User: The target is a PTS EIIA type-2 domain-containing protein: MTEIKEVIREELIKMELKKRNKREVILELIDLLYEYGVVKDKEKFFEDVWAREQITPTGVGFGVAIPHAKSSAVVSPVVAIGKSSRGVDFEAIDDKPVHLVFLIGVPENARDLHLKILSSLSRRLVHEEFREALMRAKSPHEIVEILSKNIEG

The starting binder is a nanobody: QVQLQESGGGLVQAGGSLRLSCTTSGFTSSITVISWFRQAPGEEREFVGAIALRFGFIYYADSVKGRFTISRDNAKNTFYLQMNSLKTEDTAVYYCAAAVGSRIKISRPSDYNYWGQGTQVTVSS

The two are predicted to dock like this:
Amino acid sequence: MTEIKEVIREELIKMELKKRNKREVILELIDLLYEYGVVKDKEKFFEDVWAREQITPTGVGFGVAIPHAKSSAVVSPVVAIGKSSRGVDFEAIDDKPVHLVFLIGVPENARDLHLKILSSLSRRLVHEEFREALMRAKSPHEIVEILSKNIEG
Amino acid sequence: QVQLQESGGGLVQAGGSLRLSCTTSGFTSSITVISWFRQAPGEEREFVGAIALRFGFIYYADSVKGRFTISRDNAKNTFYLQMNSLKTEDTAVYYCAAAVGSRIKISRPSDYNYWGQGTQVTVSS
């Protein structure tokens, strides 16, 4: 199992998203991934994420969205994270604003790795205390620490 | 063909408990959400709670949170609504419903493709 800490970086965490809608938030996080160097073609990655989002919306409720894609534009598996105190209109299934966005990217040849990362995050995100800890975190370092802990049974 | 059958309704005193069952047949992998709705006489159908099947997120209406619990028995394709601390305002016909596909709003009845026939729950004071 790919450990979540291997795909999480402090540099890829935005503690306060500037944008407030689904499309622009995805673009904001892709810009971060591009500046870091793990996405080599912003337009291609956006197209892949957006197409996937149109098929299966990823605003899963409880203030969480998990946009994701395999893409030839992605150099290595990675997660970008954005927090929003004001909330993002992400068209979530429960009609509530999203406050935590996890953008997952994996290379085209990664078979089902994006699904494994998504599943690993989802098992923790179903727990309210985990989501609240992430929302209370004051720094990217704290976010990485919370995410790096093993799943408690 | 997907079919849903509710059971377990009845008459119960306020403060009591009931467990409703929703037995499914013809279940397909295209079903993404199983929900419970209720309808009192003269009212529109009201969202009670739901389970999103892919990742197991469970949702509740504010009016029932902490009192009602949704669970599933994977072996029997059966979904349960455990109703505790029942109040007279919980009196309604309870329906289970199933949604196909991925573009649904959990609390919107029109987004659900399959409905059971309902089971009456009556809570007396």

How does it sit?

Reply: The structures are computed, and every effect on binding is a prediction from them, not a measurement. Numbering is sequential along each chain, not an antibody scheme.

In the binder's CDR2, F55 rests on target L118 and S122, and F57 on target V60, F62, L125 and V126, with binder Y59 alongside. CDR3 residues S102, R103, K105 and I106 hydrogen-bond to the target's backbone around I55 and A92.

User: Binder F55 touches target L118 and S122; binder V100 makes no lasting contact. Categorise F55->L with V100->T.

Reply: Predicted to be affinity-enhancing, so this mutant becomes the template, the design that later changes build on. L55 keeps both partners, and binder R103 gains a salt bridge to target E91. Leucine may fit more easily, but neither change is isolated.

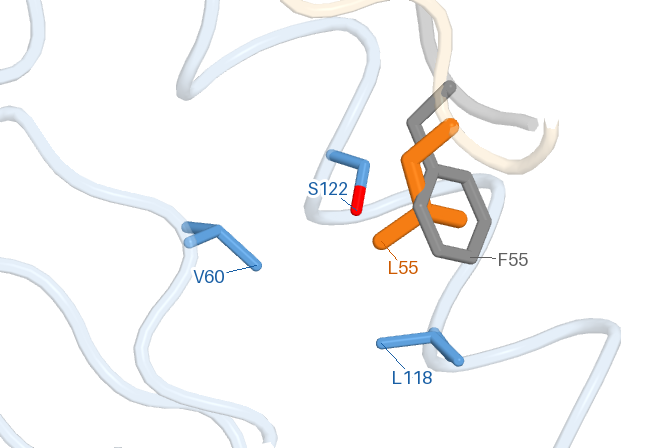
F55->L beside target V60, L118 and S122, with the old side chain gray, the new one orange and target residues blue. Throughout, dashed lines are the polar contacts of just the one model drawn; the description keeps to bonds found in a majority of the models.

User: Binder R54 lies near the like-charged target R52, and L55 meets target L118 and S122. Verdict on R54->I with L55->F?

Reply: Strongly detrimental, by prediction. I54 only grazes target T56, F55 shifts toward target T58 and V60, and CDR3 loses packing on target P57 and I93. Any relief of repulsion seems outweighed.

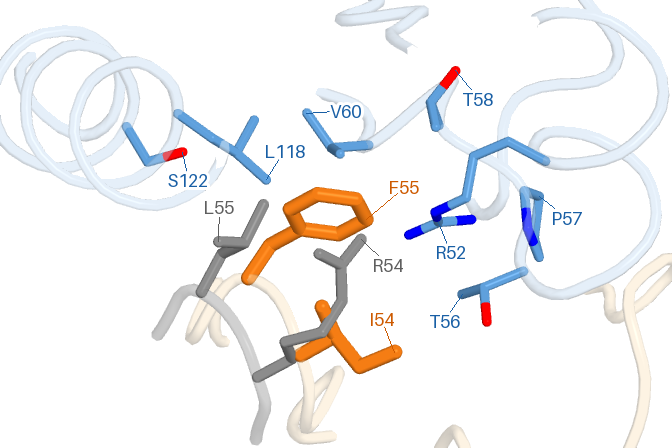
L55->F and R54->I near target R52, T56, T58, V60 and L118.

User: Binder Y59 hydrogen-bonds to target V60's backbone, and K105 pairs with target D95. Does R54->K, Y59->L, K105->N bind more tightly or more loosely than the template?

Reply: Far more loosely in the prediction, with no reliable placement. Removing polar anchors from both loops may be responsible.

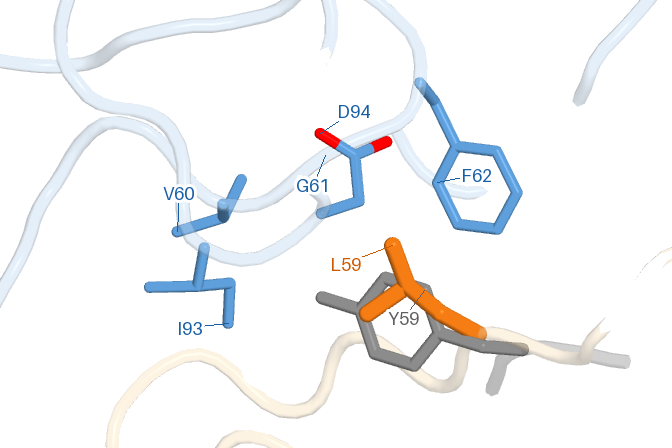
Y59->L near target V60, F62 and I93.

User: Binder I58 brushes target F62, and R54 neighbours target R52. What happens with R54->Q and I58->S?

Reply: Predicted binding deteriorates sharply. Q54 finds no lasting partner, S58 still brushes target F62, and binder S102 leaves target T56. These small differences hardly explain the drop.

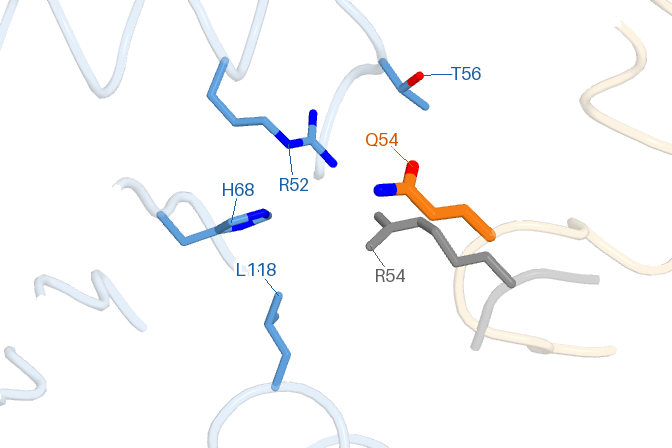
R54->Q near target R52, T56, H68 and L118.

User: Binder T32, A52 and L53 have no stable target contacts. How would you describe the impact of T32->P, A52->L and L53->P?

Reply: Positive, as modelled; all three enter the template. L52 reaches target V60 and I93, plausibly filling a hydrophobic gap, while the prolines may stiffen their loops. Binder L55 gains a backbone hydrogen bond to target S122, and CDR3 rearranges its packing. The credit cannot be divided.

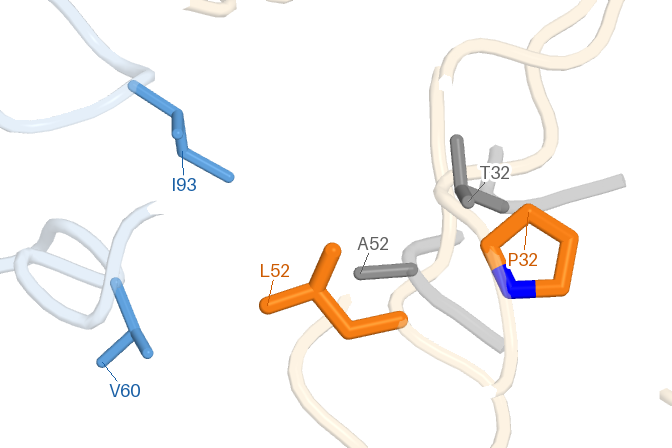
A52->L and T32->P with target V60 and I93.

User: Binder G56 grazes target V126, S102 touches target Q54, and K105 engages target A92, I93 and D95. Categorise G56->T, S102->D and K105->I.

Reply: Affinity-reducing, by prediction. T56 and D102 keep their contacts, but I105 merely touches target D95. Losing lysine's salt bridge and its hydrogen bond to target A92 is a likely cost.

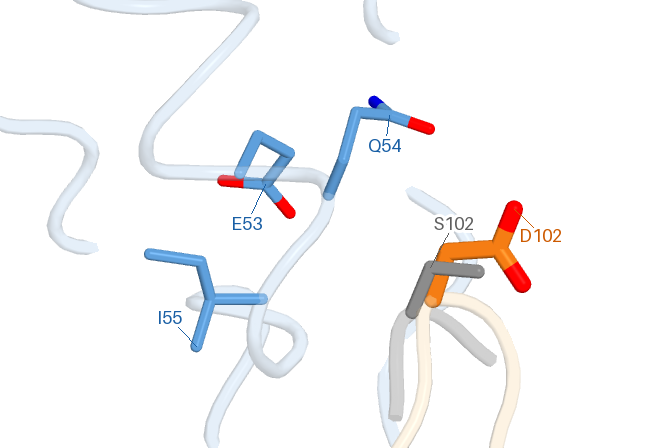
S102->D beside target E53, Q54 and I55.

User: Binder Y59 engages target V60, F62 and I93, while S102 meets target Q54. Verdict on Y59->D with S102->V?

Reply: Predicted to be very detrimental. V102 adds target I55, but D59 keeps only target F62 and sits near target D94. Replacing a ring with an acid probably costs packing and adds repulsion.

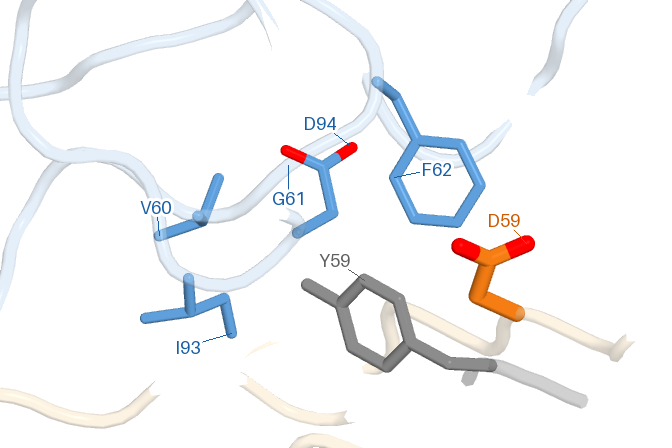
Y59->D near target V60, F62, I93 and D94.

User: Binder G56 and S102 lie by target V126 and Q54, respectively. Is binding tighter or looser with G56->Y and S102->Y?

Reply: Much looser, as computed, and no dependable pose emerges. The rings may crowd the interface, or the loop may need glycine's flexibility.

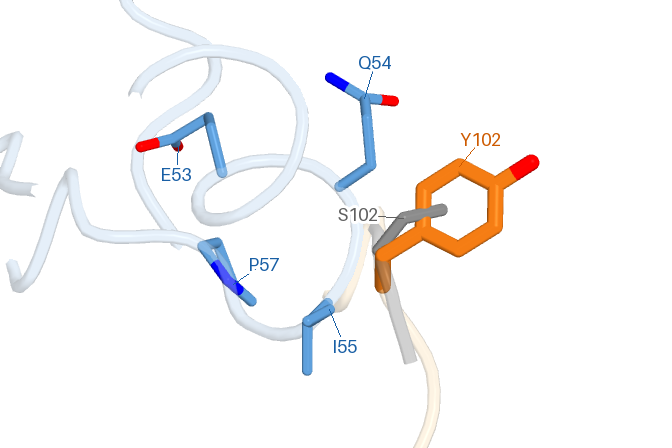
S102->Y near target E53, Q54, I55 and P57.

User: Binder L52 covers target V60 and I93, L55 meets target L118 and S122, and P32 has no steady partner. What happens with P32->N, L52->G and L55->F?

Reply: Binding is expected to deteriorate. N32 and G52 make no lasting contact, and F55 loses the backbone bond to target S122. New CDR3 hydrogen bonds apparently cannot replace that bond and the hydrophobic packing of L52.

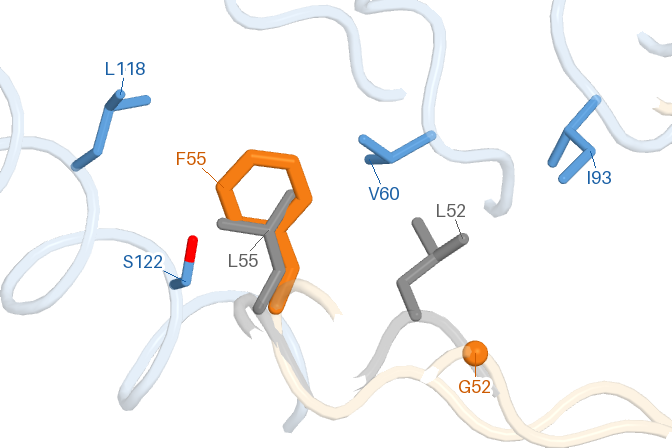
L55->F and L52->G near target V60, I93, L118 and S122.

User: Binder L55 and Y59 hydrogen-bond to target S122 and V60, respectively. What is the impact of L55->Y with Y59->F?

Reply: Positive, according to the prediction, and both join the template. Those hydrogen bonds go, but Y55 lies against target V60, I66 and L118, and F59 against target G61, F62, I93 and D94. Broader packing from the pair probably compensates.

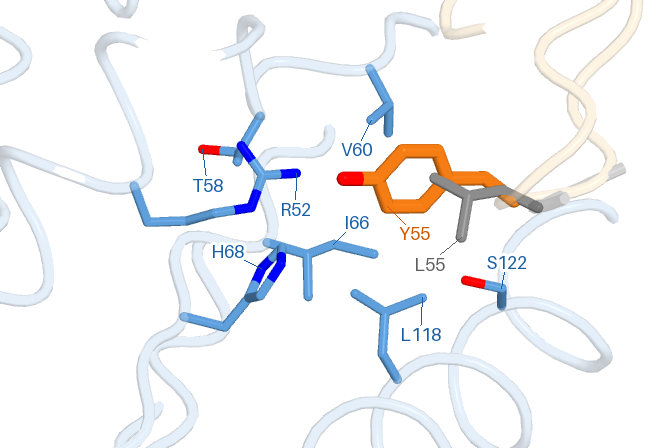
L55->Y among target V60, I66, H68, L118 and S122.

User: Binder F59 has that broad footprint, while G101 skims target I55, T56 and P57. Categorise F59->K with G101->H.

Reply: Strongly affinity-reducing, as modelled. K59 forms a salt bridge with target D94 but loses target G61 and I93; H101 makes only glancing contact. The charge pair seems a poor substitute for a ring, though histidine may also hurt.

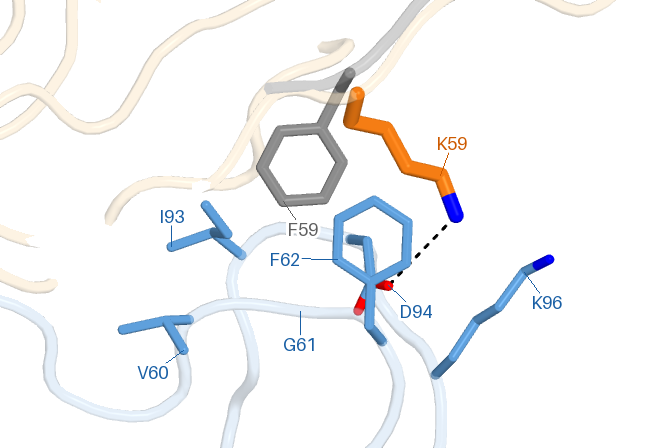
F59->K near target G61, F62, I93 and D94.

User: Binder Y55 touches target V60, I66 and L118, R103 grazes target P57 and E91, and K105 holds target A92, I93 and D95. Verdict on Y55->F, R103->A and K105->R?

Reply: Detrimental, by prediction. F55 adds target T58 and H68, while A103 has no lasting partner. R105 keeps the salt bridge but loses target A92 and I93, suggesting that charge alone is insufficient there.

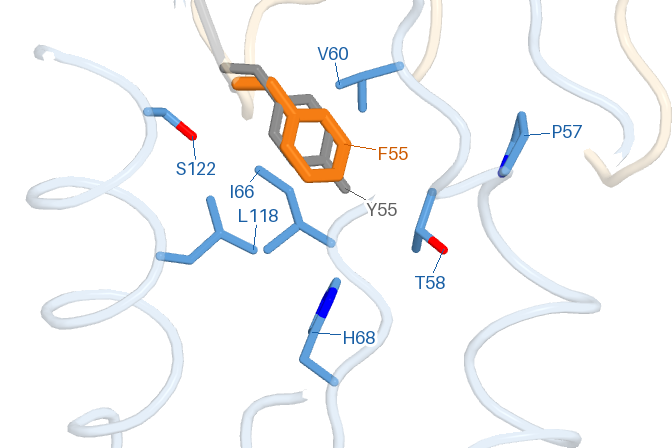
Y55->F among target T58, V60, I66, H68 and L118.

User: Binder R54 now touches target L118, F57 covers target V60, F62, L125 and V126, and G101 skims target P57. Tighter or looser with R54->Y, F57->Y and G101->F?

Reply: Predicted to be far looser, with no trustworthy pose. Crowding is plausible, but no single change can be blamed.

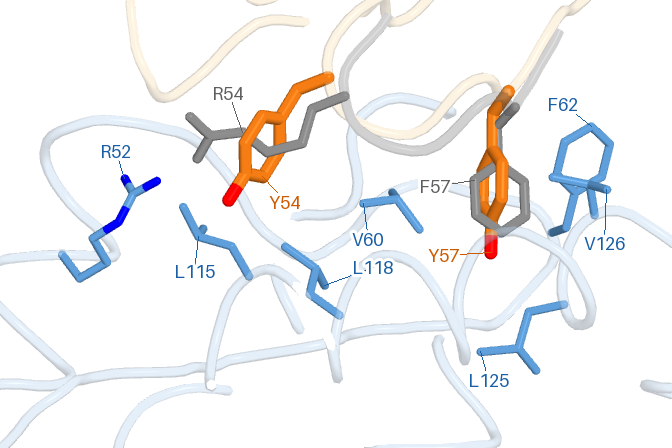
F57->Y and R54->Y near target R52, F62, L118, L125 and V126.

User: Binder P32 now rests on target T56, and Y55 reaches target I66. What happens with P32->K and Y55->L?

Reply: Modelled binding deteriorates. K32 hydrogen-bonds to target T56, L55 trades target I66 for S122, and binder L52 loses target I93. Reduced hydrophobic coverage by CDR2 may outweigh the new bond.

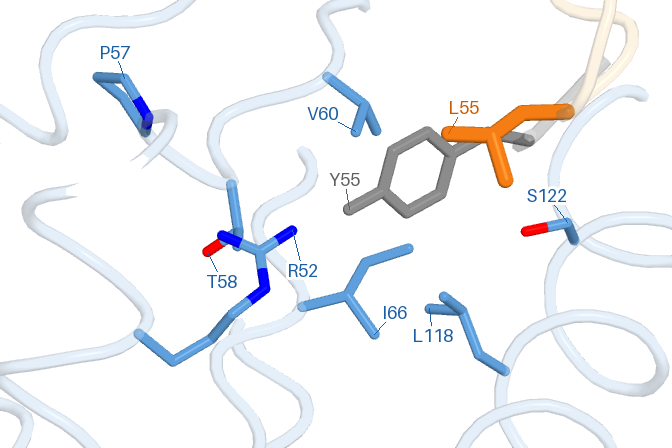
Y55->L near target V60, I66, L118 and S122.

User: Binder R54 meets target L118, I58 brushes target F62, and I104 rests on target P57. What is the impact of R54->K, I58->D and I104->L?

Reply: Negative, as computed. K54 gains a hydrogen bond to target H68, L104 adds target I93, and D58 stays marginal, while binder I106 loses target D94. The contacts give no clear explanation.

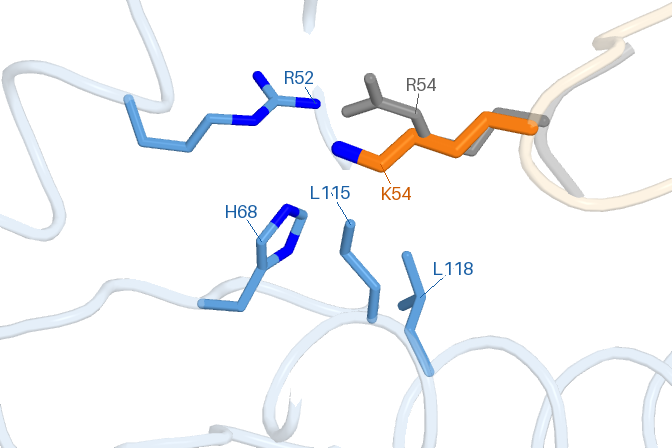
R54->K near target R52, H68, L115 and L118.

User: Binder F59 spans target G61, F62, I93 and D94, and I104 touches target P57. Categorise F59->P with I104->L.

Reply: Predicted to be strongly affinity-reducing. L104 again adds target I93, but P59 retains only target F62. Proline offers little surface and may distort the binder's backbone.

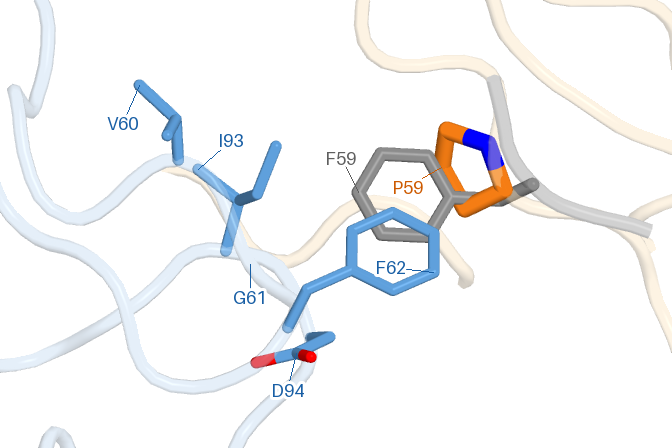
F59->P near target G61, F62, I93 and D94.

User: Binder P32 contacts target T56, and G101 skims target I55 through P57. Verdict on P32->L with G101->H?

Reply: Detrimental in the prediction. L32 keeps target T56 and H101 has no stable partner, although binder Y55 and S102 gain hydrogen bonds to the target's backbone. Proline and glycine may matter for loop shape.

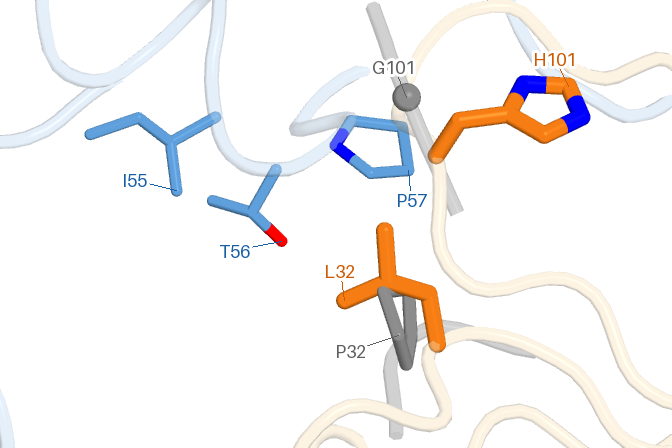
P32->L and G101->H near target I55, T56 and P57.

User: Which design is best overall?

Reply: The one carrying T32->P, A52->L, L53->P, F55->Y, Y59->F and V100->T: QVQLQESGGGLVQAGGSLRLSCTTSGFTSSIPVISWFRQAPGEEREFVGAILPRYGFIFYADSVKGRFTISRDNAKNTFYLQMNSLKTEDTAVYYCAAATGSRIKISRPSDYNYWGQGTQVTVSS

It is predicted to bind far better than the start, with a confidently modelled interface.

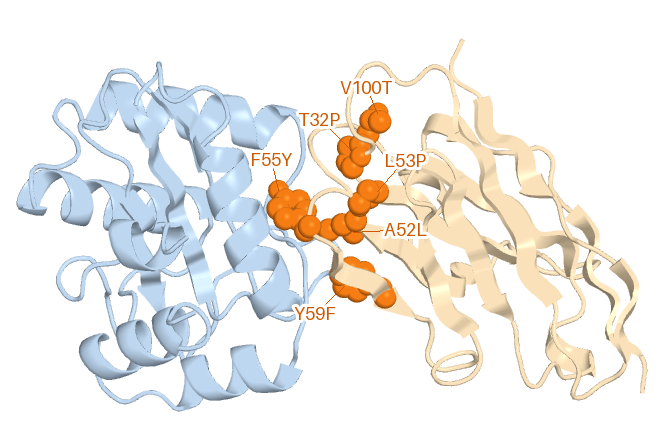
The final complex, with the target pale blue, the binder pale orange and side chains that differ from the start as orange spheres.

User: What does this target want from a binder?

Reply: The predictions favor hydrophobic coverage of target V60, F62, I93 and L118, supplied by binder L52 and the aromatic Y55, F57 and F59. In CDR3 they favor K105, which combines a salt bridge to target D95 with a hydrogen bond to target A92's backbone. Binder I106 pairs backbones with target I93, while binder P32, S102 and I104 rest on target T56, Q54 and P57, respectively.

They also favor keeping binder R54 despite the nearby positive charge, since every mutant replacing it fares worse. On the binder, avoid charge or proline at 59, bulk at G56 and G101, and replacing K105. Because the changes come in groups, each single-position preference is an inference.